User: The target is cytochrome b-c1 complex subunit 6 from green plants: MADEEPIDQKKYLEESCKPKCVRPLRAYQACMERIKGDETGHKHCTGQYFDYWSCIDNCVAPKLLDRLK

The starting binder is an antibody Fv: VH: EVQLVQSGAEVKKPGASVKVSCKASGYSFSHHDMHWVRQAPGQGLEWIGGIAPFINFAKYRQKFQGRVTMTADTSTSTVYMELSSLRSEDTAVYYCARAIRATRGSPLPSGLDVWGQGTLVTVSS VL: DVQVTQSPSSLSASVGDRVTITCRSSQSITDENNLSSLSWYLHKPGKAPQLLIYEVSKRASGVPDRFSGSGSGTDFTLTISSLQPEDFATYYCMQHSYMLVTFGQGTKVEIK

This is the structural model for those sequences.
Amino acid sequence: MADEEPIDQKKYLEESCKPKCVRPLRAYQACMERIKGDETGHKHCTGQYFDYWSCIDNCVAPKLLDRLK
Amino acid sequence: EVQLVQSGAEVKKPGASVKVSCKASGYSFSHHDMHWVRQAPGQGLEWIGGIAPFINFAKYRQKFQGRVTMTADTSTSTVYMELSSLRSEDTAVYYCARAIRATRGSPLPSGLDVWGQGTLVTVSS
Amino acid sequence: DVQVTQSPSSLSASVGDRVTITCRSSQSITDENNLSSLSWYLHKPGKAPQLLIYEVSKRASGVPDRFSGSGSGTDFTLTISSLQPEDFATYYCMQHSYMLVTFGQGTKVEIK
């Protein structure tokens, strides 16, 4: 696949990997909705955030390596 | 060049609504949260709310909950802020601003690195 | 609600002076990875705000090295090592946590 403009291929691949990470995305979104009204600063979705981005990273890594060959 | 271009100035009557647009260019739109900040005459900067297009999520300052709606249109790279039931104290310059991600391993975006030019909304009787 | 309070509200200083502005949050904003989403902005009338410092101490692109940031937990500082005539402005700190954003009330810096 040819390189695109803008130059950030990692961000392009992250978009393409979203459909493979629907389950953790739903969990992250559900967490964010649960804490939407919180203004105390004590509630967070750190676990769901890392779960989602872990899924994305695992999808992106092999595709990025293929583009460097 | 990353740019945020906002819609033009508005004059409204109390009780009306205003919808301000913010068109982004020069970057991957969905990868950056977008925030709305206003400044009333003689006042400081006030956060209104933000939208995260990547996860289709919006959050508003409690003071504006029920009066503000933020939406994103990924096909046009545009964010909208609609504020209803306008009052004279809503007279302000409204800015959109893009959040950066300084560290991937943290859920804490680090700052607002690109700002729109501002949109003056005047609410007068 | 997480609140941030700046000190002082205003100050007057001469060109060449060292200026220090503080920002105190109502609770710790340092996460479990020892990162804090605390940033500093310069705002002049008629212009959009400009990012100076992000992640406590990182200078944004194009920002002169006379601007520096430090702090952790609840106490954060912006320092201007040698004030220049163009540094006349109002300065704001900003905290961000899970899309909850809070600005300080601002510090007006006047130059004589």
């Amino acid at each position: 696949m040819a390189d695109e403009e803008p130059i950030d291929q990692k961000k392009y691949l992250e978009e393409s990997c979203k459909p493979k990470c629907v389950r953790p995305l739903r969990a992250y979104q559900a967490c964010m909705e649960r804490i939407k009204g919180d203004e105390t600063g004590h509630k967070h979705c750190t676990g769901q955030y890392f779960d989602y981005w872990s899924c994305i990273d695992n999808c992106v890594a092999p595709k990025l390596l293929d583009r460097l060959k | 060049e990353v740019q945020l271009v906002q819609s033009g100035a508005e004059v409204k009557k109390p009780g009306a609504s205003v919808k301000v647009s913010c068109k982004a260019s020069g970057y991957s739109f969905s990868h950056h949260d977008m925030h709305w900040v206003r400044q009333a005459p003689g006042q400081g900067l006030e956060w209104i709310g933000g939208i995260a297009p990547f996860i289709n999520f919006a959050k508003y300052r409690q003071k504006f909950q029920g009066r503000v709606t933020m939406t994103a249109d990924t096909s046009t790279s545009t964010v909208y802020m609609e504020l209803s039931s306008l009052r004279s104290e809503d007279t302000a310059v409204y800015y959109c601003a893009r959040a950066i991600r300084a560290t991937r391993g943290s859920p804490l975006p680090s700052g607002l690195d690109v700002w729109g030019q501002g949109t003056l909304v005047t609410v007068s009787s | 609600d997480v609140q941030v309070t700046q000190s002082p509200s205003s100050l007057s200083a001469s060109v060449g002076d060292r200026v220090t502005i503080t920002c105190r949050s109502s609770q710790s904003i340092t996460d479990e990875n020892n990162l804090s989403s605390l940033s500093w902005y310069l705002h002049k009338p008629g212009k959009a705000p400009q990012l100076l410092i992000y992640e406590v101490s990182k200078r944004a692109s194009g920002v002169p090295d006379r601007f520096s940031g430090s702090g952790s937990g609840t106490d954060f500082t912006l320092t201007i090592s040698s004030l220049q005539p163009e540094d006349f402005a109002t300065y704001y700190c900003m905290q961000h946590s899970y899309m909850l954003v809070t600005f300080g009330q601002g510090t007006k810096v006047e130059i004589k």

Where do they meet?

Model: All structures and binding effects here are computed predictions rather than measurements. HC and LC mark the binder's heavy and light chains, each numbered sequentially; unmarked residues are the target's.

The site is mostly helical. HC CDR-H1 faces charged K11, E14 and E15, CDR-H2 covers Y28, M32, Y52 and W53, and CDR-H3 reaches Y49 and F50. LC CDR-L3 lies against M32, I35 and the loop that follows.

User: What happens with HC S to N at position 106 and LC Y to N at position 98?

Model: Predicted affinity decreases, so the start remains the reference, meaning the best design so far. LC Y98 rests against M32, I35, H44 and C45, while HC S106 only grazes Y49 and F50. The variant cannot be placed reliably, but losing the aromatic ring is a plausible cost.

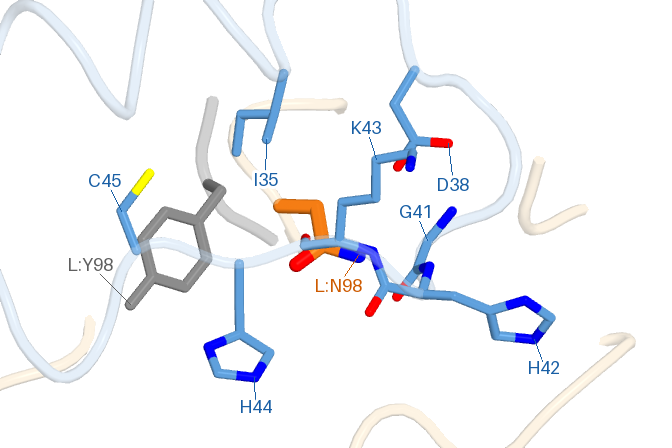
LC Y to N at position 98 is overlaid on the reference pose near I35, H44 and C45, with the old side chain gray, the new orange and target residues blue. In every panel, a dashed line is a polar contact in that particular model; some don't hold up in repeat predictions, and the text doesn't count them.

User: And HC H to R at position 31 with HC F to Y at position 54?

Model: This is expected to be a stronger binder and becomes the reference. HC H31 hydrogen-bonds to E14, whereas arginine forms salt bridges with E14 and D57 and lies against W53. Reaching both acids may outweigh its closeness to positive K10. At HC 54, tyrosine trades K18 and Y52 for Y49 and Y28, hydrogen-bonding to the latter. The pose also shifts and HC R101 leaves W53, so neither replacement earns sole credit.

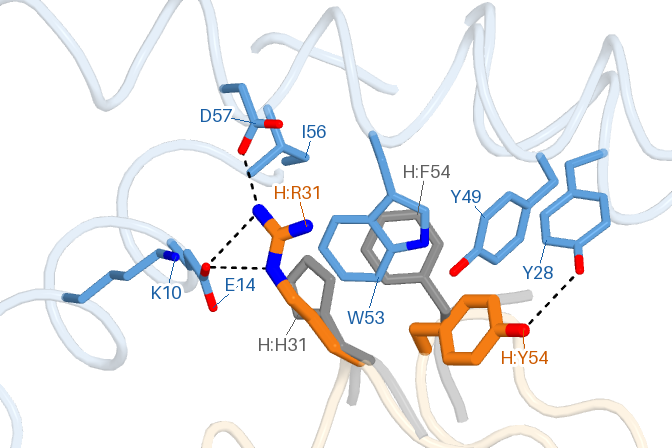
HC H to R at position 31 and F to Y at position 54 appear near E14, Y28, W53 and D57, with the old binder overlaid on the new pose.

User: What about HC S to G at position 28 and S to T at position 106?

Model: By the model, this variant is far less likely to bind. In the reference, HC S28 hydrogen-bonds to E14 and HC S106 has no stable contact. Glycine removes a hydroxyl and may loosen CDR-H1, though no dependable pose is available to check this.

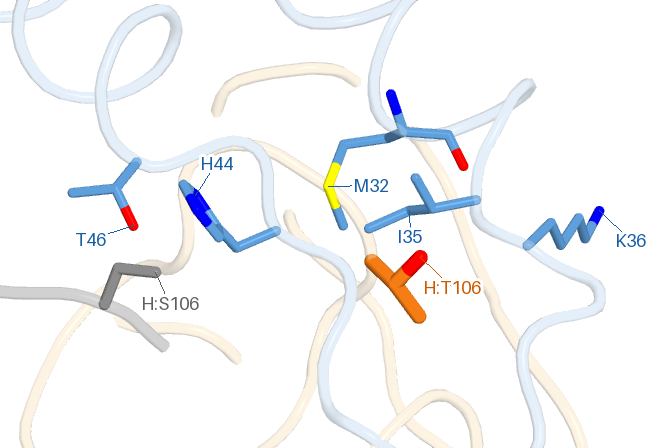
HC S to T at position 106 is overlaid on the reference pose, with H44 and T46.

User: How do HC S to R at position 30 and S to Y at position 106 fare?

Model: Predicted affinity decreases. HC 30 goes from brushing E15 and W53 to a salt bridge with the first and packing against the second. HC Y106 gains only a glancing contact with T46, while HC A102 loses Y49. The contacts do not readily explain the decline.

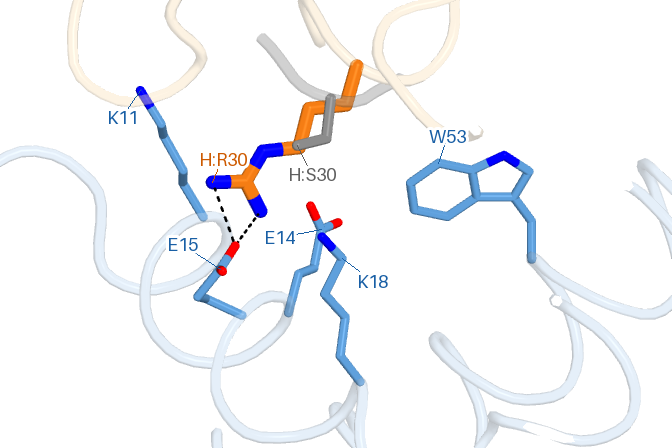
HC S to R at position 30 is shown with E15 and W53.

User: What follows from HC Y to F at position 54 and LC S to G at position 97?

Model: Predicted affinity increases, and both replacements enter the reference. Without its hydroxyl, HC 54 gives up Y28 and Y49 and settles among K18, L25, Y52 and W53. LC 97 eases away from G41. Elsewhere, HC S30 packs against W53, HC R31 gains a backbone hydrogen bond to Y49 and HC L108 meets H44, although HC A102 loses Y49. The benefit may come from this broader resettling.

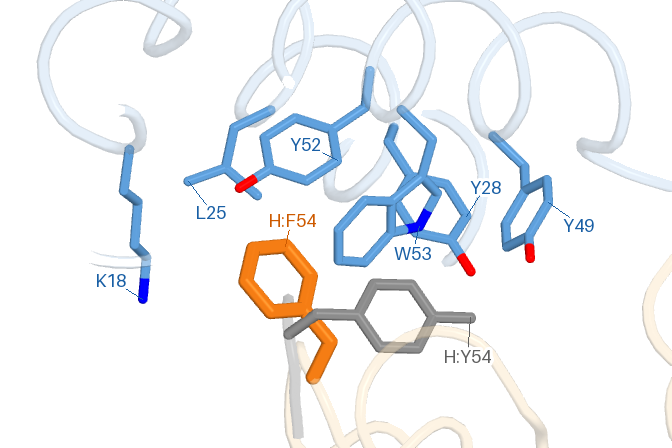
HC Y to F at position 54 is shown among K18, L25, Y28, Y52 and W53.

User: Suppose a step combines HC A to V at position 52, F to V at position 54 and F to I at position 57?

Model: The model rates it more likely to bind, making it the reference. HC V52 sits against Y28, which alanine only skims. HC V54 keeps Y52 and W53 while exchanging K18 and L25 for Y28, and HC I57 keeps M32 while exchanging K36 for Q29. Together, these compact branched side chains seem to fit CDR-H2 better around the target's own aromatic rings.

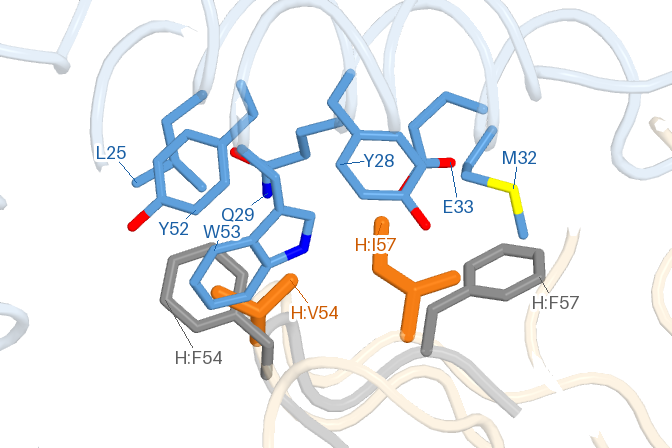
HC F to V at position 54 and F to I at position 57 appear with Y28, Q29, M32 and W53.

User: And HC T to H at position 103 with LC G to D at position 97?

Model: A much weaker binder is expected. The original residues only brush F50 and G41, respectively, and the variant's placement is uncertain. Added bulk or charge may be hard to accommodate, but contacts cannot settle that.

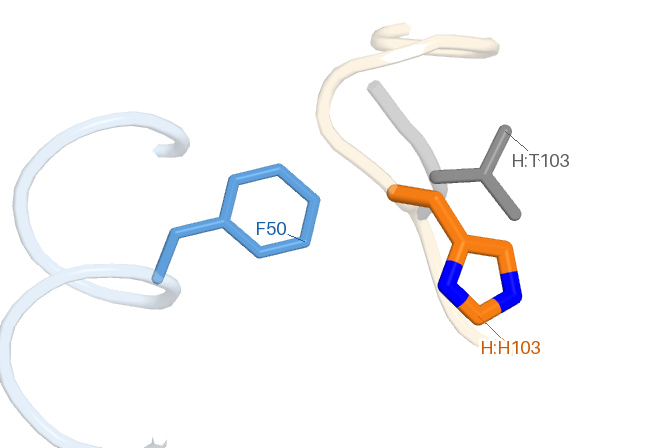
HC T to H at position 103 is overlaid on the reference pose beside F50.

User: What about HC S to W at position 30, R to I at position 31 and R to S at position 101?

Model: Predicted affinity decreases sharply. HC W30 adds K11, E14 and E15 to its W53 contact, but HC I31 retains only W53, losing both salt bridges and the bond to Y49. HC 101 grazes Y49 either way. HC R104 now pairs with E14, while CDR-H3 loses contacts with F50, T46 and H44. Extra nonpolar surface seems a poor substitute for the lost interactions.

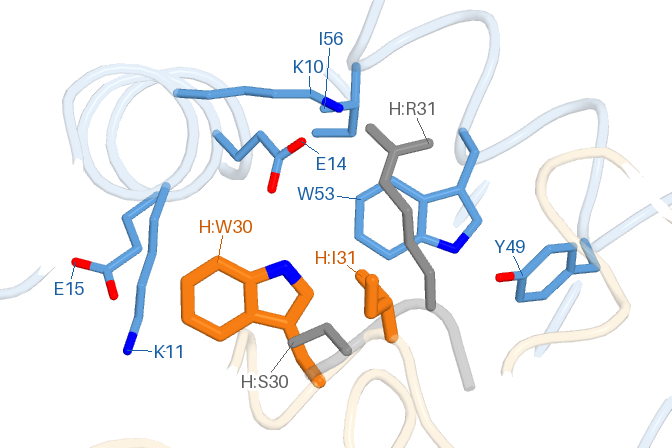
HC R to I at position 31 and S to W at position 30 appear with E14, E15 and W53.

User: How about HC I to L at position 55, HC R to Y at position 101 and LC L to D at position 100?

Model: Binding becomes far less likely, by the model, and no trustworthy pose emerges. In the reference, HC I55 fits against Y28, Q29 and M32, HC R101 skims Y49, and LC L100 rests on E39 and G41. Aspartate could repel E39, and leucine's different branching could disturb the CDR-H2 fit.

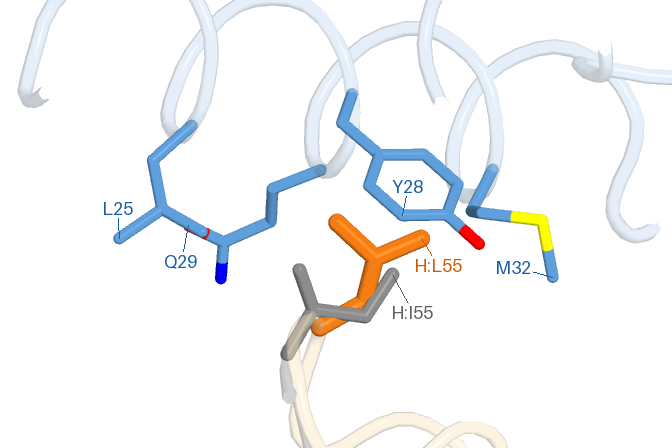
HC I to L at position 55 is overlaid on the reference pose near Y28, Q29 and M32.

User: What comes of HC T to S at position 103, HC R to M at position 104 and LC Y to D at position 98?

Model: This is expected to be a far weaker binder. HC R104 normally lies against F50, which HC T103 brushes. LC Y98 spans M32, I35, K43 and H44, and its backbone bonds to that of G41. A short acid probably suits that partly nonpolar patch poorly, though the new contacts cannot be assigned.

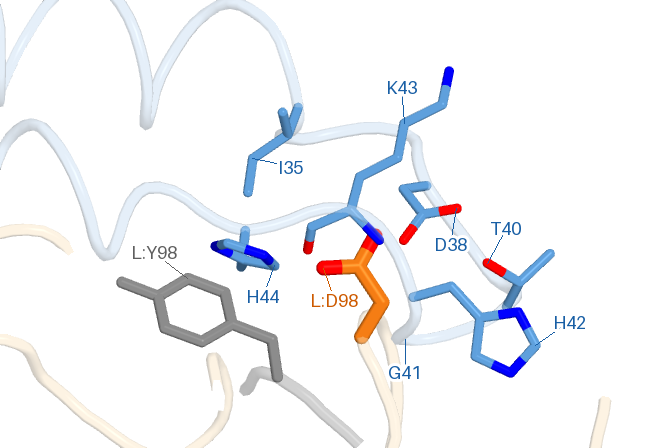
LC Y to D at position 98 is overlaid on the reference pose near I35, G41 and H44.

User: And HC I to F at position 57 with LC G to S at position 97?

Model: Restoring these starting residues greatly decreases predicted affinity. HC F57 keeps M32 but moves from Q29 to E33 and K36. LC S97 presses closer to G41, and LC Y98 loses its backbone bond there. New hydrogen bonds to E14, K36 and C45 apparently do not compensate, and the contacts leave the size of the drop unexplained.

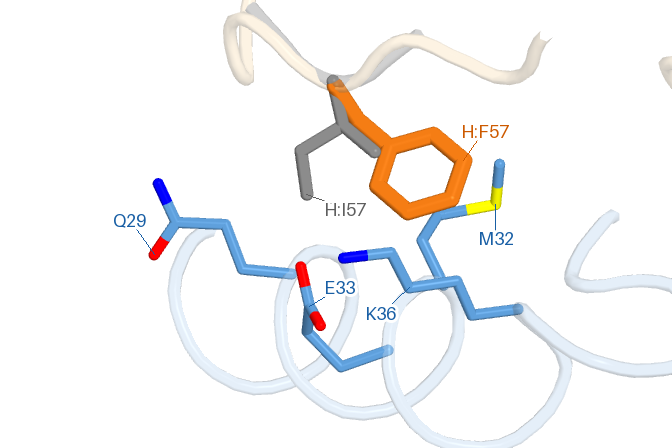
HC I to F at position 57 is shown with Q29, M32, E33 and K36.

User: What do LC Y to K at position 98 and M to I at position 99 do?

Model: They make binding much less likely, by the model. LC K98 holds only M32, losing G41, I35, K43 and H44. LC I99 meets M32 more fully than methionine does, but HC I57 loses M32 and HC K59 loses its bond to the D38 backbone. Lysine seemingly cannot stand in for the broad ring.

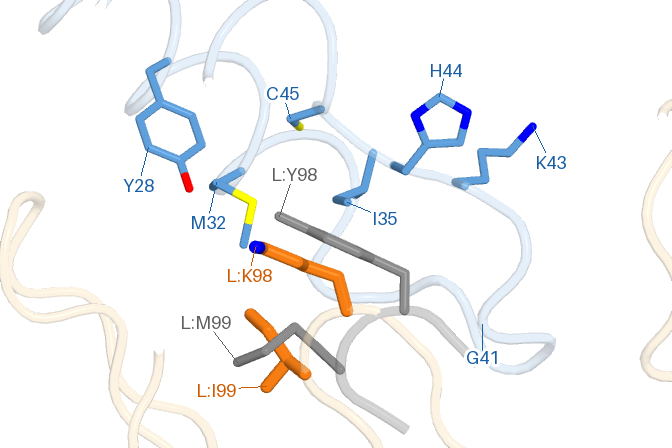
LC Y to K at position 98 and M to I at position 99 appear with M32, I35 and H44.

User: What about HC V to F at position 52, I to L at position 57 and P to T at position 107?

Model: A weaker binder is expected. HC 52 moves from Y28 to M32, and HC 57 trades Q29 for E33. HC T107 keeps the backbone bond to T46 and picks up H44 as HC L108 loses it. Drawing CDR-H2 away from Y28 and Q29 may be the cost.

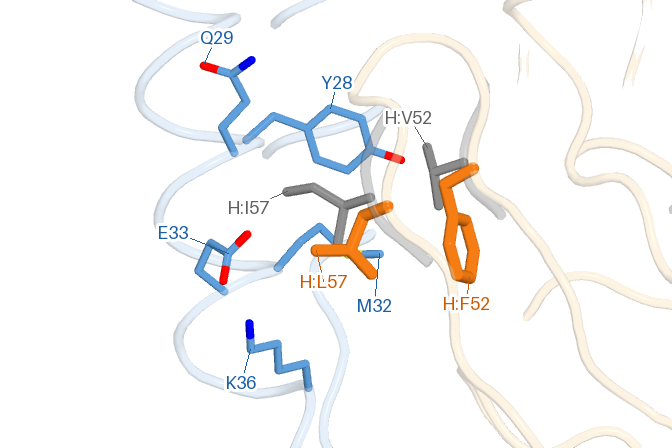
HC I to L at position 57 and V to F at position 52 appear with Y28, Q29, M32 and E33.

User: And a step with HC R to A at position 104 and P to E at position 107?

Model: Predicted affinity decreases. HC A104 no longer reaches F50. HC E107 preserves the T46 backbone bond and adds packing and a hydrogen bond with H44, but HC L108 loses H44. The gain may therefore be mostly an exchange, leaving the F50 loss uncompensated.

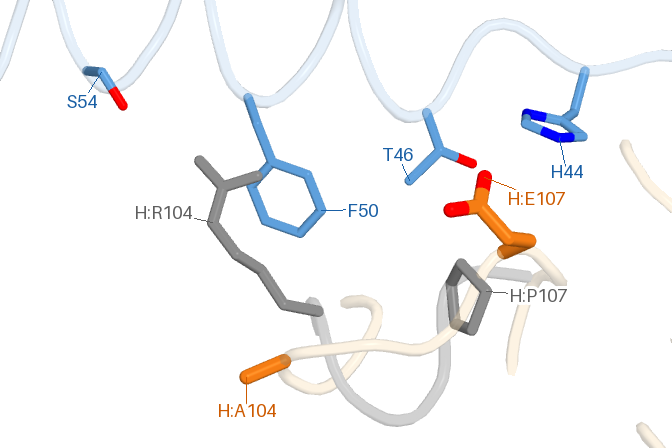
HC P to E at position 107 and R to A at position 104 appear with H44, T46 and F50.

User: How do HC I to V at position 55, HC R to G at position 101 and LC L to V at position 100 fare?

Model: The model finds this variant less likely to bind. HC V55 keeps Y28 and Q29 but loses M32, LC V100 keeps G41 but loses E39, and HC G101 gives up a faint Y49 contact. HC I57 also leaves Q29. The shorter side chains probably leave the interface less well filled.

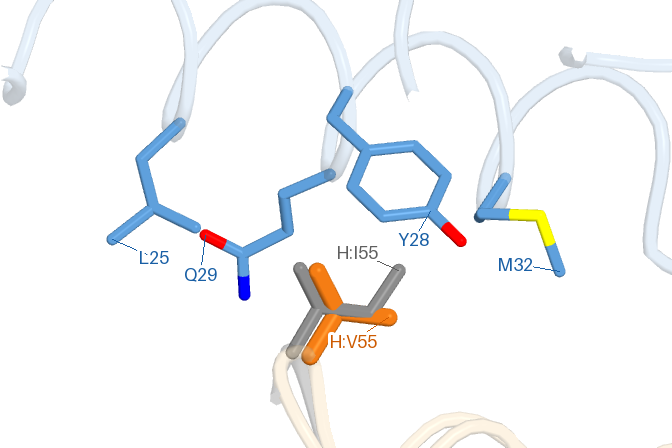
HC I to V at position 55 is shown with Y28, Q29 and M32.

User: Which design comes out best overall?

Model: The reference from the sixth step: VH: EVQLVQSGAEVKKPGASVKVSCKASGYSFSRHDMHWVRQAPGQGLEWIGGIVPVINIAKYRQKFQGRVTMTADTSTSTVYMELSSLRSEDTAVYYCARAIRATRGSPLPSGLDVWGQGTLVTVSS VL: DVQVTQSPSSLSASVGDRVTITCRSSQSITDENNLSSLSWYLHKPGKAPQLLIYEVSKRASGVPDRFSGSGSGTDFTLTISSLQPEDFATYYCMQHGYMLVTFGQGTKVEIK

It carries HC H to R at position 31, A to V at position 52, F to V at position 54 and F to I at position 57, plus LC S to G at position 97. It is expected to be a much stronger binder than the start, with moderate confidence in the modelled interface.

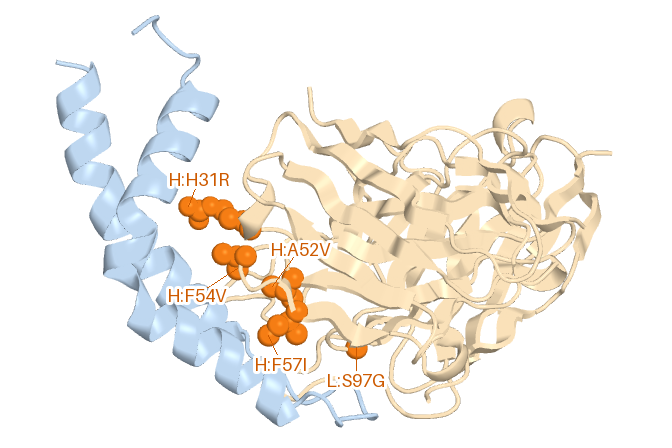
The whole final complex shows the target in pale blue, the binder in pale orange and side chains differing from the start as orange spheres.

User: What does this target want from a binder?

Model: Because the replacements come in groups, individual preferences are inferences. The predictions favor a long positive side chain at HC 31, reaching E14 and D57 beside W53. They favor branched nonpolar residues across Y28, Q29, M32, Y52 and W53: valine at HC 52 and 54, and isoleucine at HC 55 and 57. Along the target's loop, they favor glycine at LC 97, tyrosine's ring at LC 98 and leucine at LC 100, with HC R104, P107 and L108 holding F50, T46 and H44.

They disfavor combinations that put small polar or charged residues at LC 98, acids at LC 97 or 100, or bulky rings at HC 52 or 57, and those that shorten HC 31, 55 or 104. An added salt bridge or hydrogen bond does not ensure higher predicted affinity when existing contacts are lost.